Designing a minibinder against a Flavobacteriales haem-binding domain-containing protein

This site asks a binder to cover nonpolar helical surfaces and a leucine- and methionine-bearing loop while accommodating the polar and charged groups among them. Burying such groups costs hydration, which new interactions must repay. All structures and binding outcomes here are computed, with no experiment behind them.

Target: MKTAKKIVFWTLVTFAIIQFIPIDRVNKPVDHAVNFVEAKNTPEKIRELIKGACYDCHSNETVYPKYAFIAPVSWSVKSHVNDGRERLNFSIWGTYNKELKESMLTRAAETVQNKLMPLPGYIVYHKEANLTEAQRKLLSNYFEEMLKNKSY

Starting binder: KLLIKLLEKALEAFIQMLEVAGKAKERLDKLDEDGDFEEDNKLVMEAAQKVVKIAKDYGDPFSVVFAMMVVEILDNLLWRRQYRRLLRRAKK

Computed backbone of the complex, before any changes:
């Protein structure tokens, strides 16, 4: 009993202390001329899927949920946002060169179709990201058609 | 004092969540790393759903935070496997 109360006490103290580690959650401004869904005039159905499933980690329009403000979860969320933007940032799509756009579209189609993205942890807290098989095919076909037609 | 008792109960939930994650890791380690992405994803999705359900059954705020932590652990396990696969495909 005394040992368990000590563990609980120090868990609470540690939890409180780590909340003071700062995290930058400021989104950079979005230029609509280079933002993927606007620059490519993405059809509304596909635009909703991309924004619902991808934009939190793959854009400068991230909506940070309440759990993204509580350490240590906040550290993991920020890491996912940073990593996702590095791999593909939809908000700056128009600034990418041709080779990079081709690689990003290839990976996007592949990861959506193979159910690698969105990640299960994101889906359990974001039901709009739980894409059906038909929705995944719609997204992957959209990306693949852009590659085929060179409309990126 | 009441918060301390709530946290003690939430730690019981946390232990159950870690057991779910540990079993998921064991099952994931048995699967072929070059195998089906979908099977890996399904295994981790099922574990994440169980973890969230445990937090829901306990109902306290500490259990909710613990579930989010364990779900992030599960995602990192899946992502590390899938990232290695993507790297191997990028090398020629």
């Amino acid at each position: 009993m005394k040992t368990a109360k000590k563990i609980v006490f120090w868990t609470l103290v540690t939890f409180a202390i780590i909340q003071f580690i700062p995290i930058d959650r400021v989104n950079k401004p979005v230029d609509h001329a280079v933002n993927f869904v606007e620059a490519k005039n993405t059809p509304e159905k596909i635009r909703e899927l991309i924004k619902g499933a991808c934009y939190d980690c793959h854009s400068n329009e991230t909506v940070y949920p309440k759990y993204a403000f509580i350490a240590p979860v906040s550290w993991s969320v920020k890491s996912h946002v940073n990593d996702g933007r590095e791999r593909l940032n939809f908000s700056i799509w128009g600034t990418y060169n041709k080779e990079l756009k081709e690689s990003m579209l290839t990976r996007a189609a592949e990861t959506v179709q193979n159910k690698l993205m969105p990640l299960p942890g994101y889906i359990v807290y974001h039901k709009e990201a739980n894409l059906t098989e038909a929705q995944r095919k719609l997204l992957s076909n959209y990306f693949e058609e852009m590659l085929k037609n060179k409309s990126y | 004092k009441l918060l301390i008792k709530l946290l003690e109960k939430a730690l019981e939930a946390f232990i159950q969540m870690l057991e779910v994650a540990g079993k998921a890791k064991e099952r994931l380690d048995k699967l072929d790393e070059d195998g089906d992405f979908e099977e890996d994803n399904k295994l981790v999705m099922e574990a994440a759903q169980k973890v969230v359900k445990i937090a829901k059954d306990y109902g306290d705020p500490f259990s909710v935070v613990f579930a989010m932590m364990v779900v992030e652990i599960l995602d990192n396990l899946l992502w590390r496997r899938q990232y290695r696969r993507l790297l191997r495909r990028a090398k020629k």

Each step mutates the best binder so far, called the reference. Mutated residues belong to the binder, and the residues they contact belong to the target.

Step 1. Glu72 to Gln alters a helix 3 residue that hydrogen-bonds to target Ser76 and His80. If the binder takes on this mutation, its predicted engagement is essentially preserved, and the reference stays. Gln makes the same bonds, suggesting that the charge is dispensable.

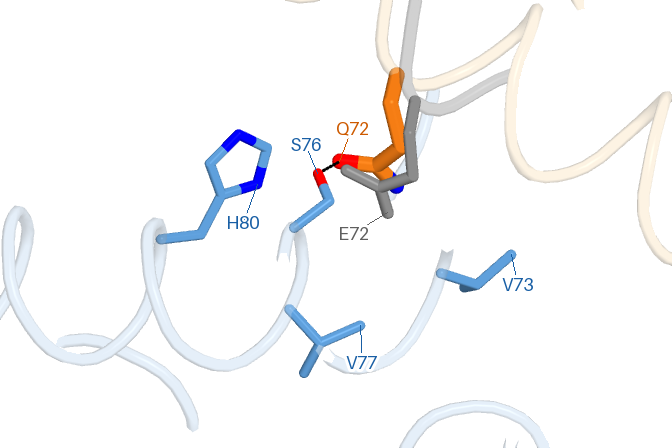
Glu72 to Gln near target Ser76 and His80, with the old side chain gray, the new one orange and target residues blue. The close-ups each come from a single predicted structure, whose polar contacts are dashed; some don't hold up in repeat predictions, and the text doesn't count them.

Step 2. Glu8 to Gln, Asp75 to Trp and Trp79 to Pro come together. Glu8 grazes Lys5 and Val8, Asp75 contacts Leu119 and hydrogen-bonds to the Gly121 backbone, and Trp79 rests on Arg87, Leu116 and Met117. Were the binder to take these on, the predicted result would be a large loss of binding. No reliable placement emerges. Bulk at 75 and a helix-breaking proline are both plausible causes.

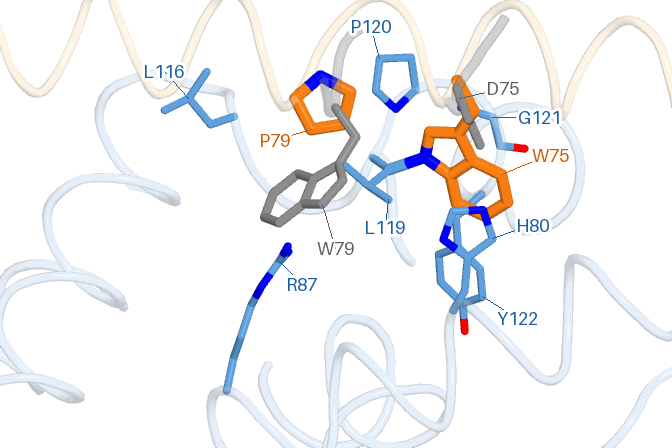
Asp75 to Trp and Trp79 to Pro near target Arg87, Leu116 and Gly121.

Step 3. The mutations are Glu38 to Arg, Val44 to Ala, Ala67 to Glu and Asp75 to Lys. The old residues respectively form a salt bridge with Lys115, touch Pro120, brush Tyr125 and bond to Gly121. The modelled interaction suffers severely, again leaving no trustworthy complex. Lys cannot accept a backbone hydrogen bond as Asp can, and Arg may repel Lys115, but neither effect is isolated.

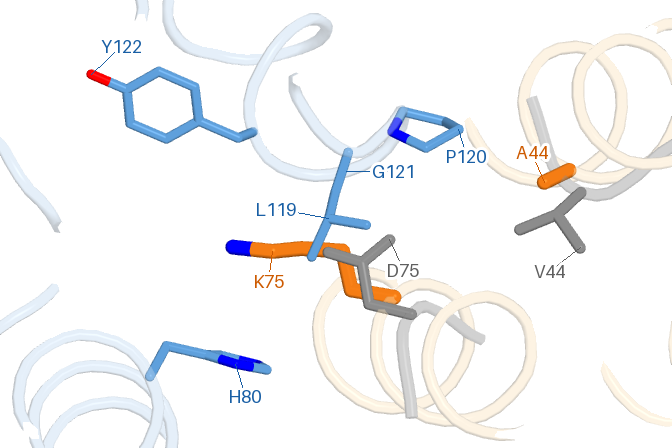
Asp75 to Lys and Val44 to Ala near target Pro120 and Gly121.

Step 4. Asn41 to Val changes a helix 2 residue bonded to the Lys115 backbone, and Met68 to Phe a helix 3 residue against Tyr67, Val73 and Tyr125. With both, engagement will likely be enhanced, and this becomes the reference. Val41 still touches Lys115 without the bond, while Phe68 additionally reaches Ser76 and Val77. The ring may fill this largely nonpolar patch better, though the credit cannot be divided.

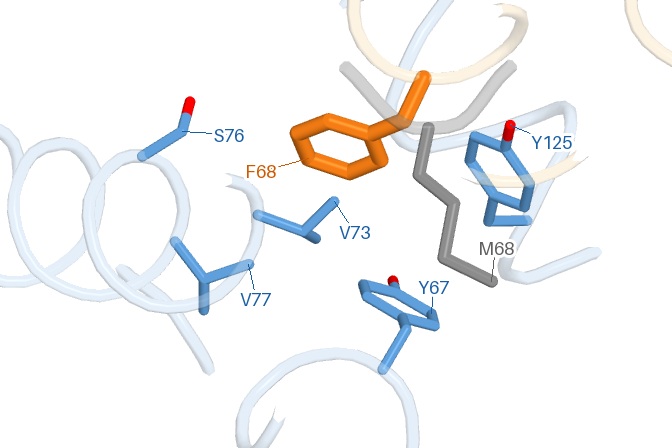
Met68 to Phe among target Tyr67, Val73, Ser76, Val77 and Tyr125.

Step 5. Glu38 to Pro replaces an acid lying against Lys115 and near the like-charged Glu133. The expected result is little change in binding, so the reference stays. Pro only grazes Asn114, and relief from repulsion may offset the lost contact.

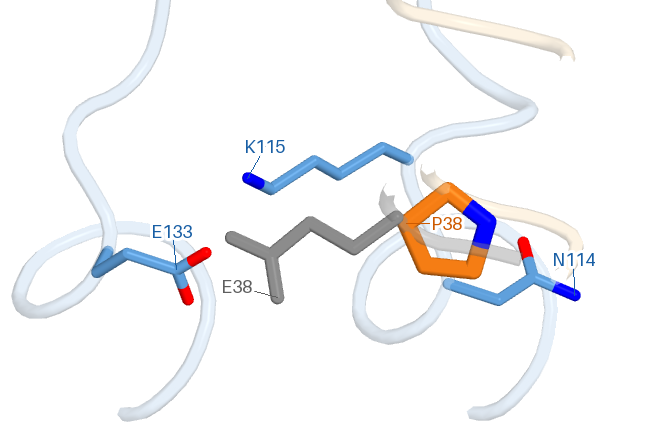
Glu38 to Pro near target Asn114, Lys115 and Glu133.

Step 6. Asp75 to Ser accompanies Leu86 to Trp. Asp75 contacts Leu119 and Gly121, while Leu86 has no steady partner. The predicted interaction suffers, and both are dropped. Ser keeps the backbone bond but trades Leu119 for Pro120, and Trp bonds to Glu110 and touches Thr111 and Leu116. Binder Leu78 and Trp79 lose some loop contacts, which may outweigh these additions.

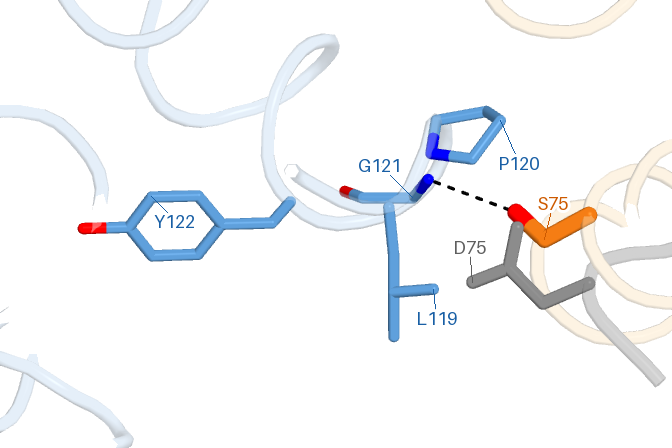
Asp75 to Ser near target Leu119, Pro120 and Gly121.

Step 7. Val65 to Ile and Glu72 to Ser change residues that meet Pro72 and Val73, and Ser76 and His80, respectively. Engagement will likely be about the same, and neither is kept. Ile exchanges Pro72 for Phe15, while Ser bonds only to Ser76. A short polar group seems tolerable at 72, at least alongside Ile65.

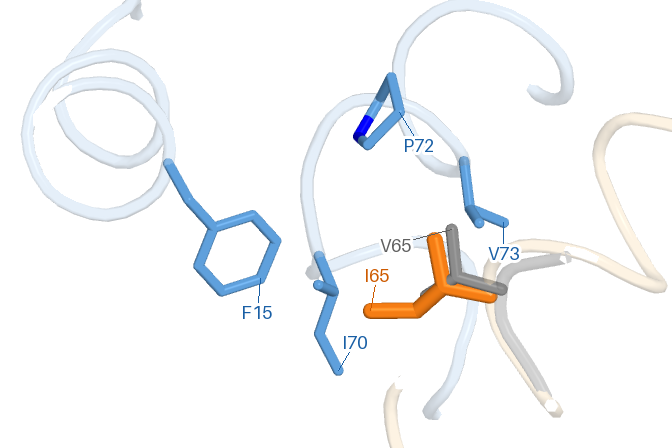
Val65 to Ile near target Phe15, Pro72 and Val73.

Step 8. Lys1 to Gly, Glu38 to Pro, Val71 to Ile and Glu72 to Asp are combined. Lys1 has no steady contact, Glu38 touches Lys115, Val71 touches Gly121, and Glu72 bonds to Ser76 and His80. The predicted result is improved binding, giving a new reference. Gly1 remains free, Pro38 meets Asn114, Ile71 extends to Tyr125, and Asp72 keeps both bonds. Pro38 alone was neutral, so fuller packing at 71 or the shorter acid may be responsible.

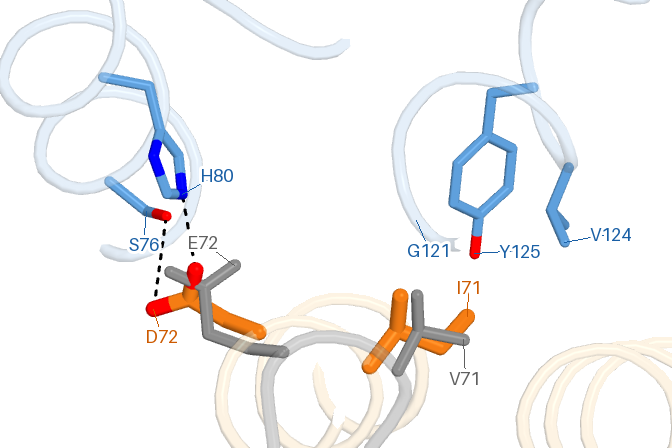
Val71 to Ile and Glu72 to Asp near target Ser76, His80, Gly121 and Tyr125.

Step 9. Met69 to Phe changes a residue without a steady partner, and Trp79 to Met one that covers Arg87, Leu116, Met117 and Leu119. The modelled interaction benefits, and both are carried forward. Phe69 reaches Pro72, while Met79 gives up Arg87 but keeps the loop contacts. Binder Asp72 loses its Ser76 bond. Added nonpolar burial at 69 or a more flexible fit at 79 could explain the gain.

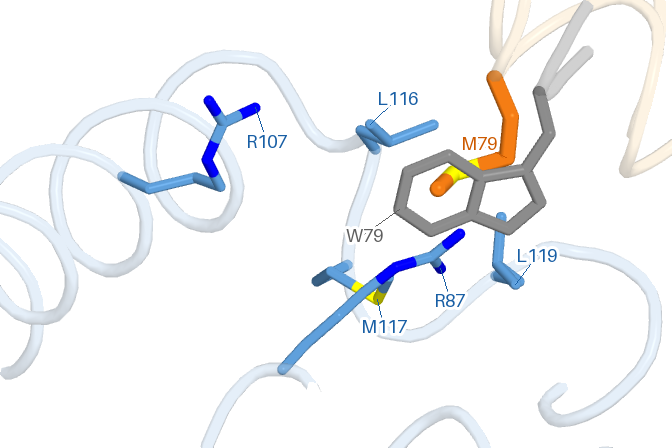
Trp79 to Met near target Arg87, Leu116, Met117 and Leu119.

Step 10. Ala48 to Gln lengthens a helix 2 residue that only brushes Val124. Engagement will likely be enhanced, and the reference adopts it. Gln lies against Pro120, apparently reaching surface that Ala cannot. Binder Leu86 gains Arg107, but Val44, Met45 and Val52 each lose contact area, so the explanation is incomplete.

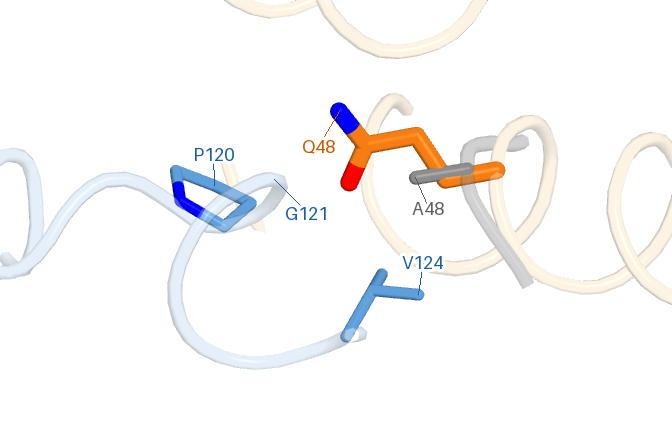
Ala48 to Gln near target Pro120 and Val124.

Step 11. Ile4 to Glu and Leu86 to Glu replace side chains resting on Lys5 and Val8, and on Arg107, respectively. The expected result is no appreciable change in binding, and the reference stays. Glu4 touches Ala4, while Glu86 sits near the like-charged Glu110 without a salt bridge. Neither original contact appears essential.

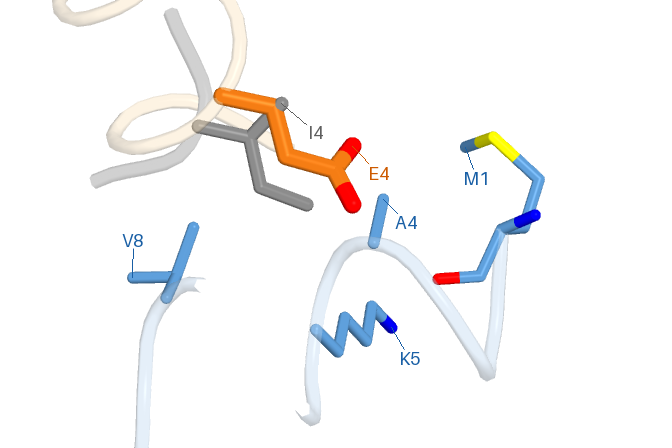
Ile4 to Glu near target Ala4, Lys5 and Val8.

Step 12. Gln49 to Leu, at a position without steady contact, joins Asp72 to Ile, which replaces the hydrogen-bond partner of His80. The predicted interaction suffers greatly, and both are discarded. Leu49 grazes Val124, Ile72 touches Ser76, and the binder shifts. Every tolerated residue at 72 can hydrogen-bond, so losing polarity there is the likelier cause.

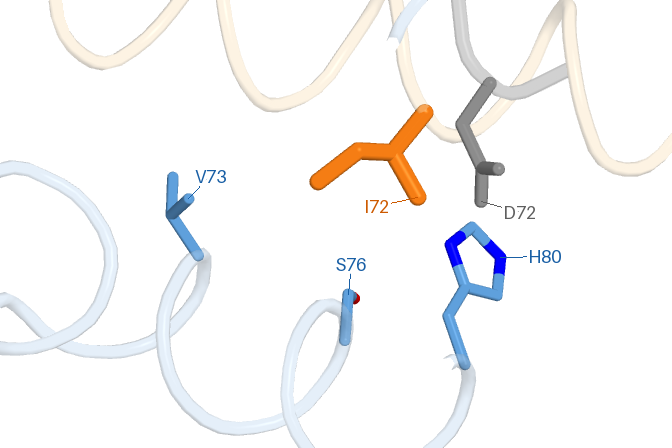
Asp72 to Ile near target Ser76 and His80.

Step 13. Leu7 to Phe and Val41 to Met enlarge residues that brush Val8 and rest on Lys115, respectively. Engagement will likely be badly impaired, so the reference stays. Phe7 covers Val8 and Leu12, and Met41 adds Pro120, but binder Pro38 leaves Asn114 and Met79 leaves Met117. The bulk may unsettle the fit, though the contacts hardly explain so large a drop.

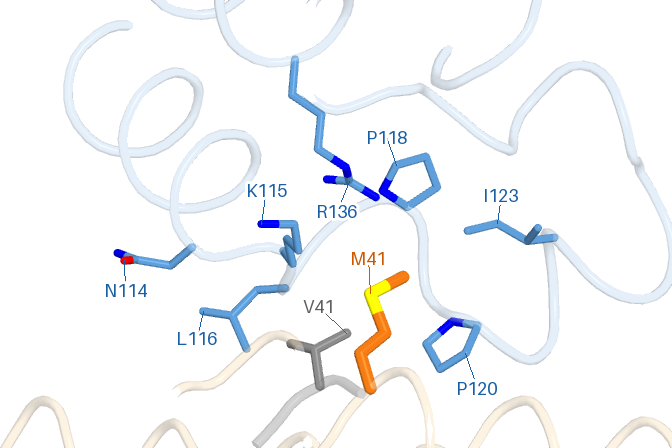
Val41 to Met near target Lys115 and Pro120.

Step 14. Val65 to His and Leu78 to Phe alter helix 3 residues lying on Pro72 and Val73, and on Pro120, respectively. The predicted result is a large loss of binding, and neither is kept. His65 meets Ile70 and Val73, while Phe78 spreads over Leu116, Leu119 and Pro120 as binder Met79 loses Leu116. A polar ring in nonpolar surroundings or crowding at the loop could be responsible.

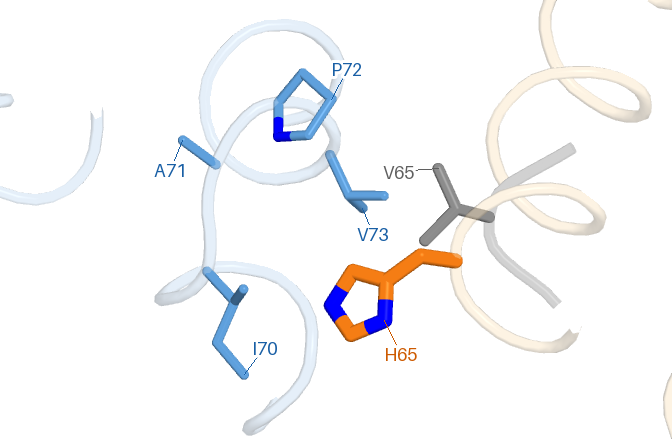
Val65 to His near target Ile70, Pro72 and Val73.

Step 15. Lys42 to Asp, Leu86 to Glu and Lys92 to Gln come together. Of the old residues, only Leu86 has a steady partner, Arg107. The modelled interaction benefits, making this the reference. Asp42 forms a salt bridge with Lys115, Glu86 forms one with Arg107 despite nearby Glu110, and Gln92 stays free. Charge pairing probably helps, but Glu86 brought no net gain in step 11 and cannot be credited alone.

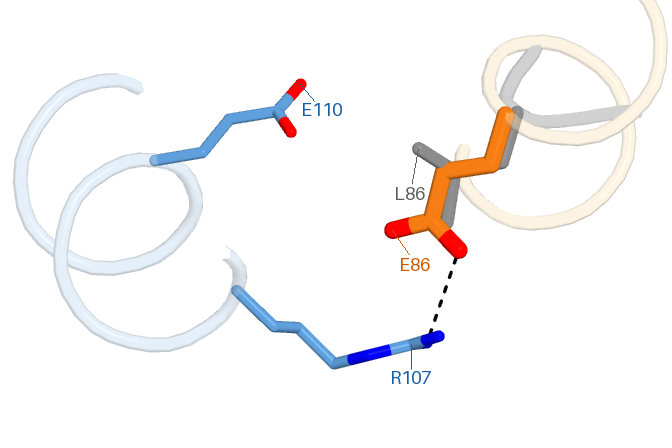
Leu86 to Glu near target Arg107 and Glu110.

Step 16. Val44 to Leu enlarges a helix 2 residue that lightly touches Pro120. Engagement will likely be impaired, and the mutation is dropped. Leu finds no steady partner. Its shape may fit less well, although so small a contact change explains little.

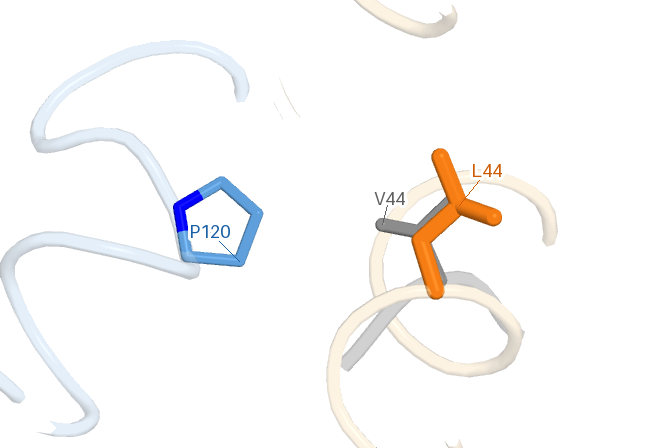
Val44 to Leu near target Pro120.

The best design comes from step 15 and includes the mutations of steps 4, 8, 9 and 10. Its interface is confidently modelled, and its predicted binding is far better than the starting binder's.

Final binder: GLLIKLLEKALEAFIQMLEVAGKAKERLDKLDEDGDFPEDVDLVMEAQQKVVKIAKDYGDPFSVVFAFFVIDILDNLLMRRQYRRELRRAKQ

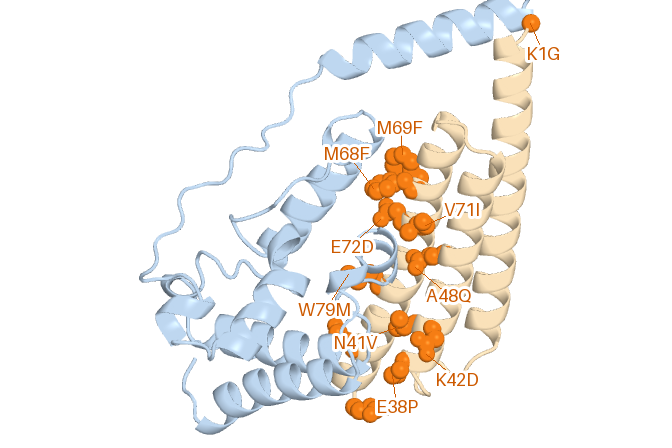
The final complex, with the target pale blue, the binder pale orange and side chains that differ from the start as orange spheres.

The predictions favor a nonpolar core on binder helix 3: Phe68 and Phe69 over the target surface around Val73, Ile71 against Gly121 and Tyr125, and Leu78 and Met79 along Leu116 to Pro120. Within it, they favor a hydrogen-bonding residue at 72 for target His80 and Asp75 for the Gly121 backbone. On helix 2, Gln48 covers target Pro120, and compact valines suit 41 and 44. At the edges, binder Asp42 and Glu86 pair with target Lys115 and Arg107, while binder Arg85 and Arg89 pair with target Glu110.

The predictions argue against Leu at binder position 44. Less certainly, because these mutations never come alone, they disfavor a nonpolar residue at 72, replacement of Asp75, Pro at 79, His at 65 and extra bulk at 7, 41 or 78. Added contacts offer little when they come at the expense of the fit along the target loop.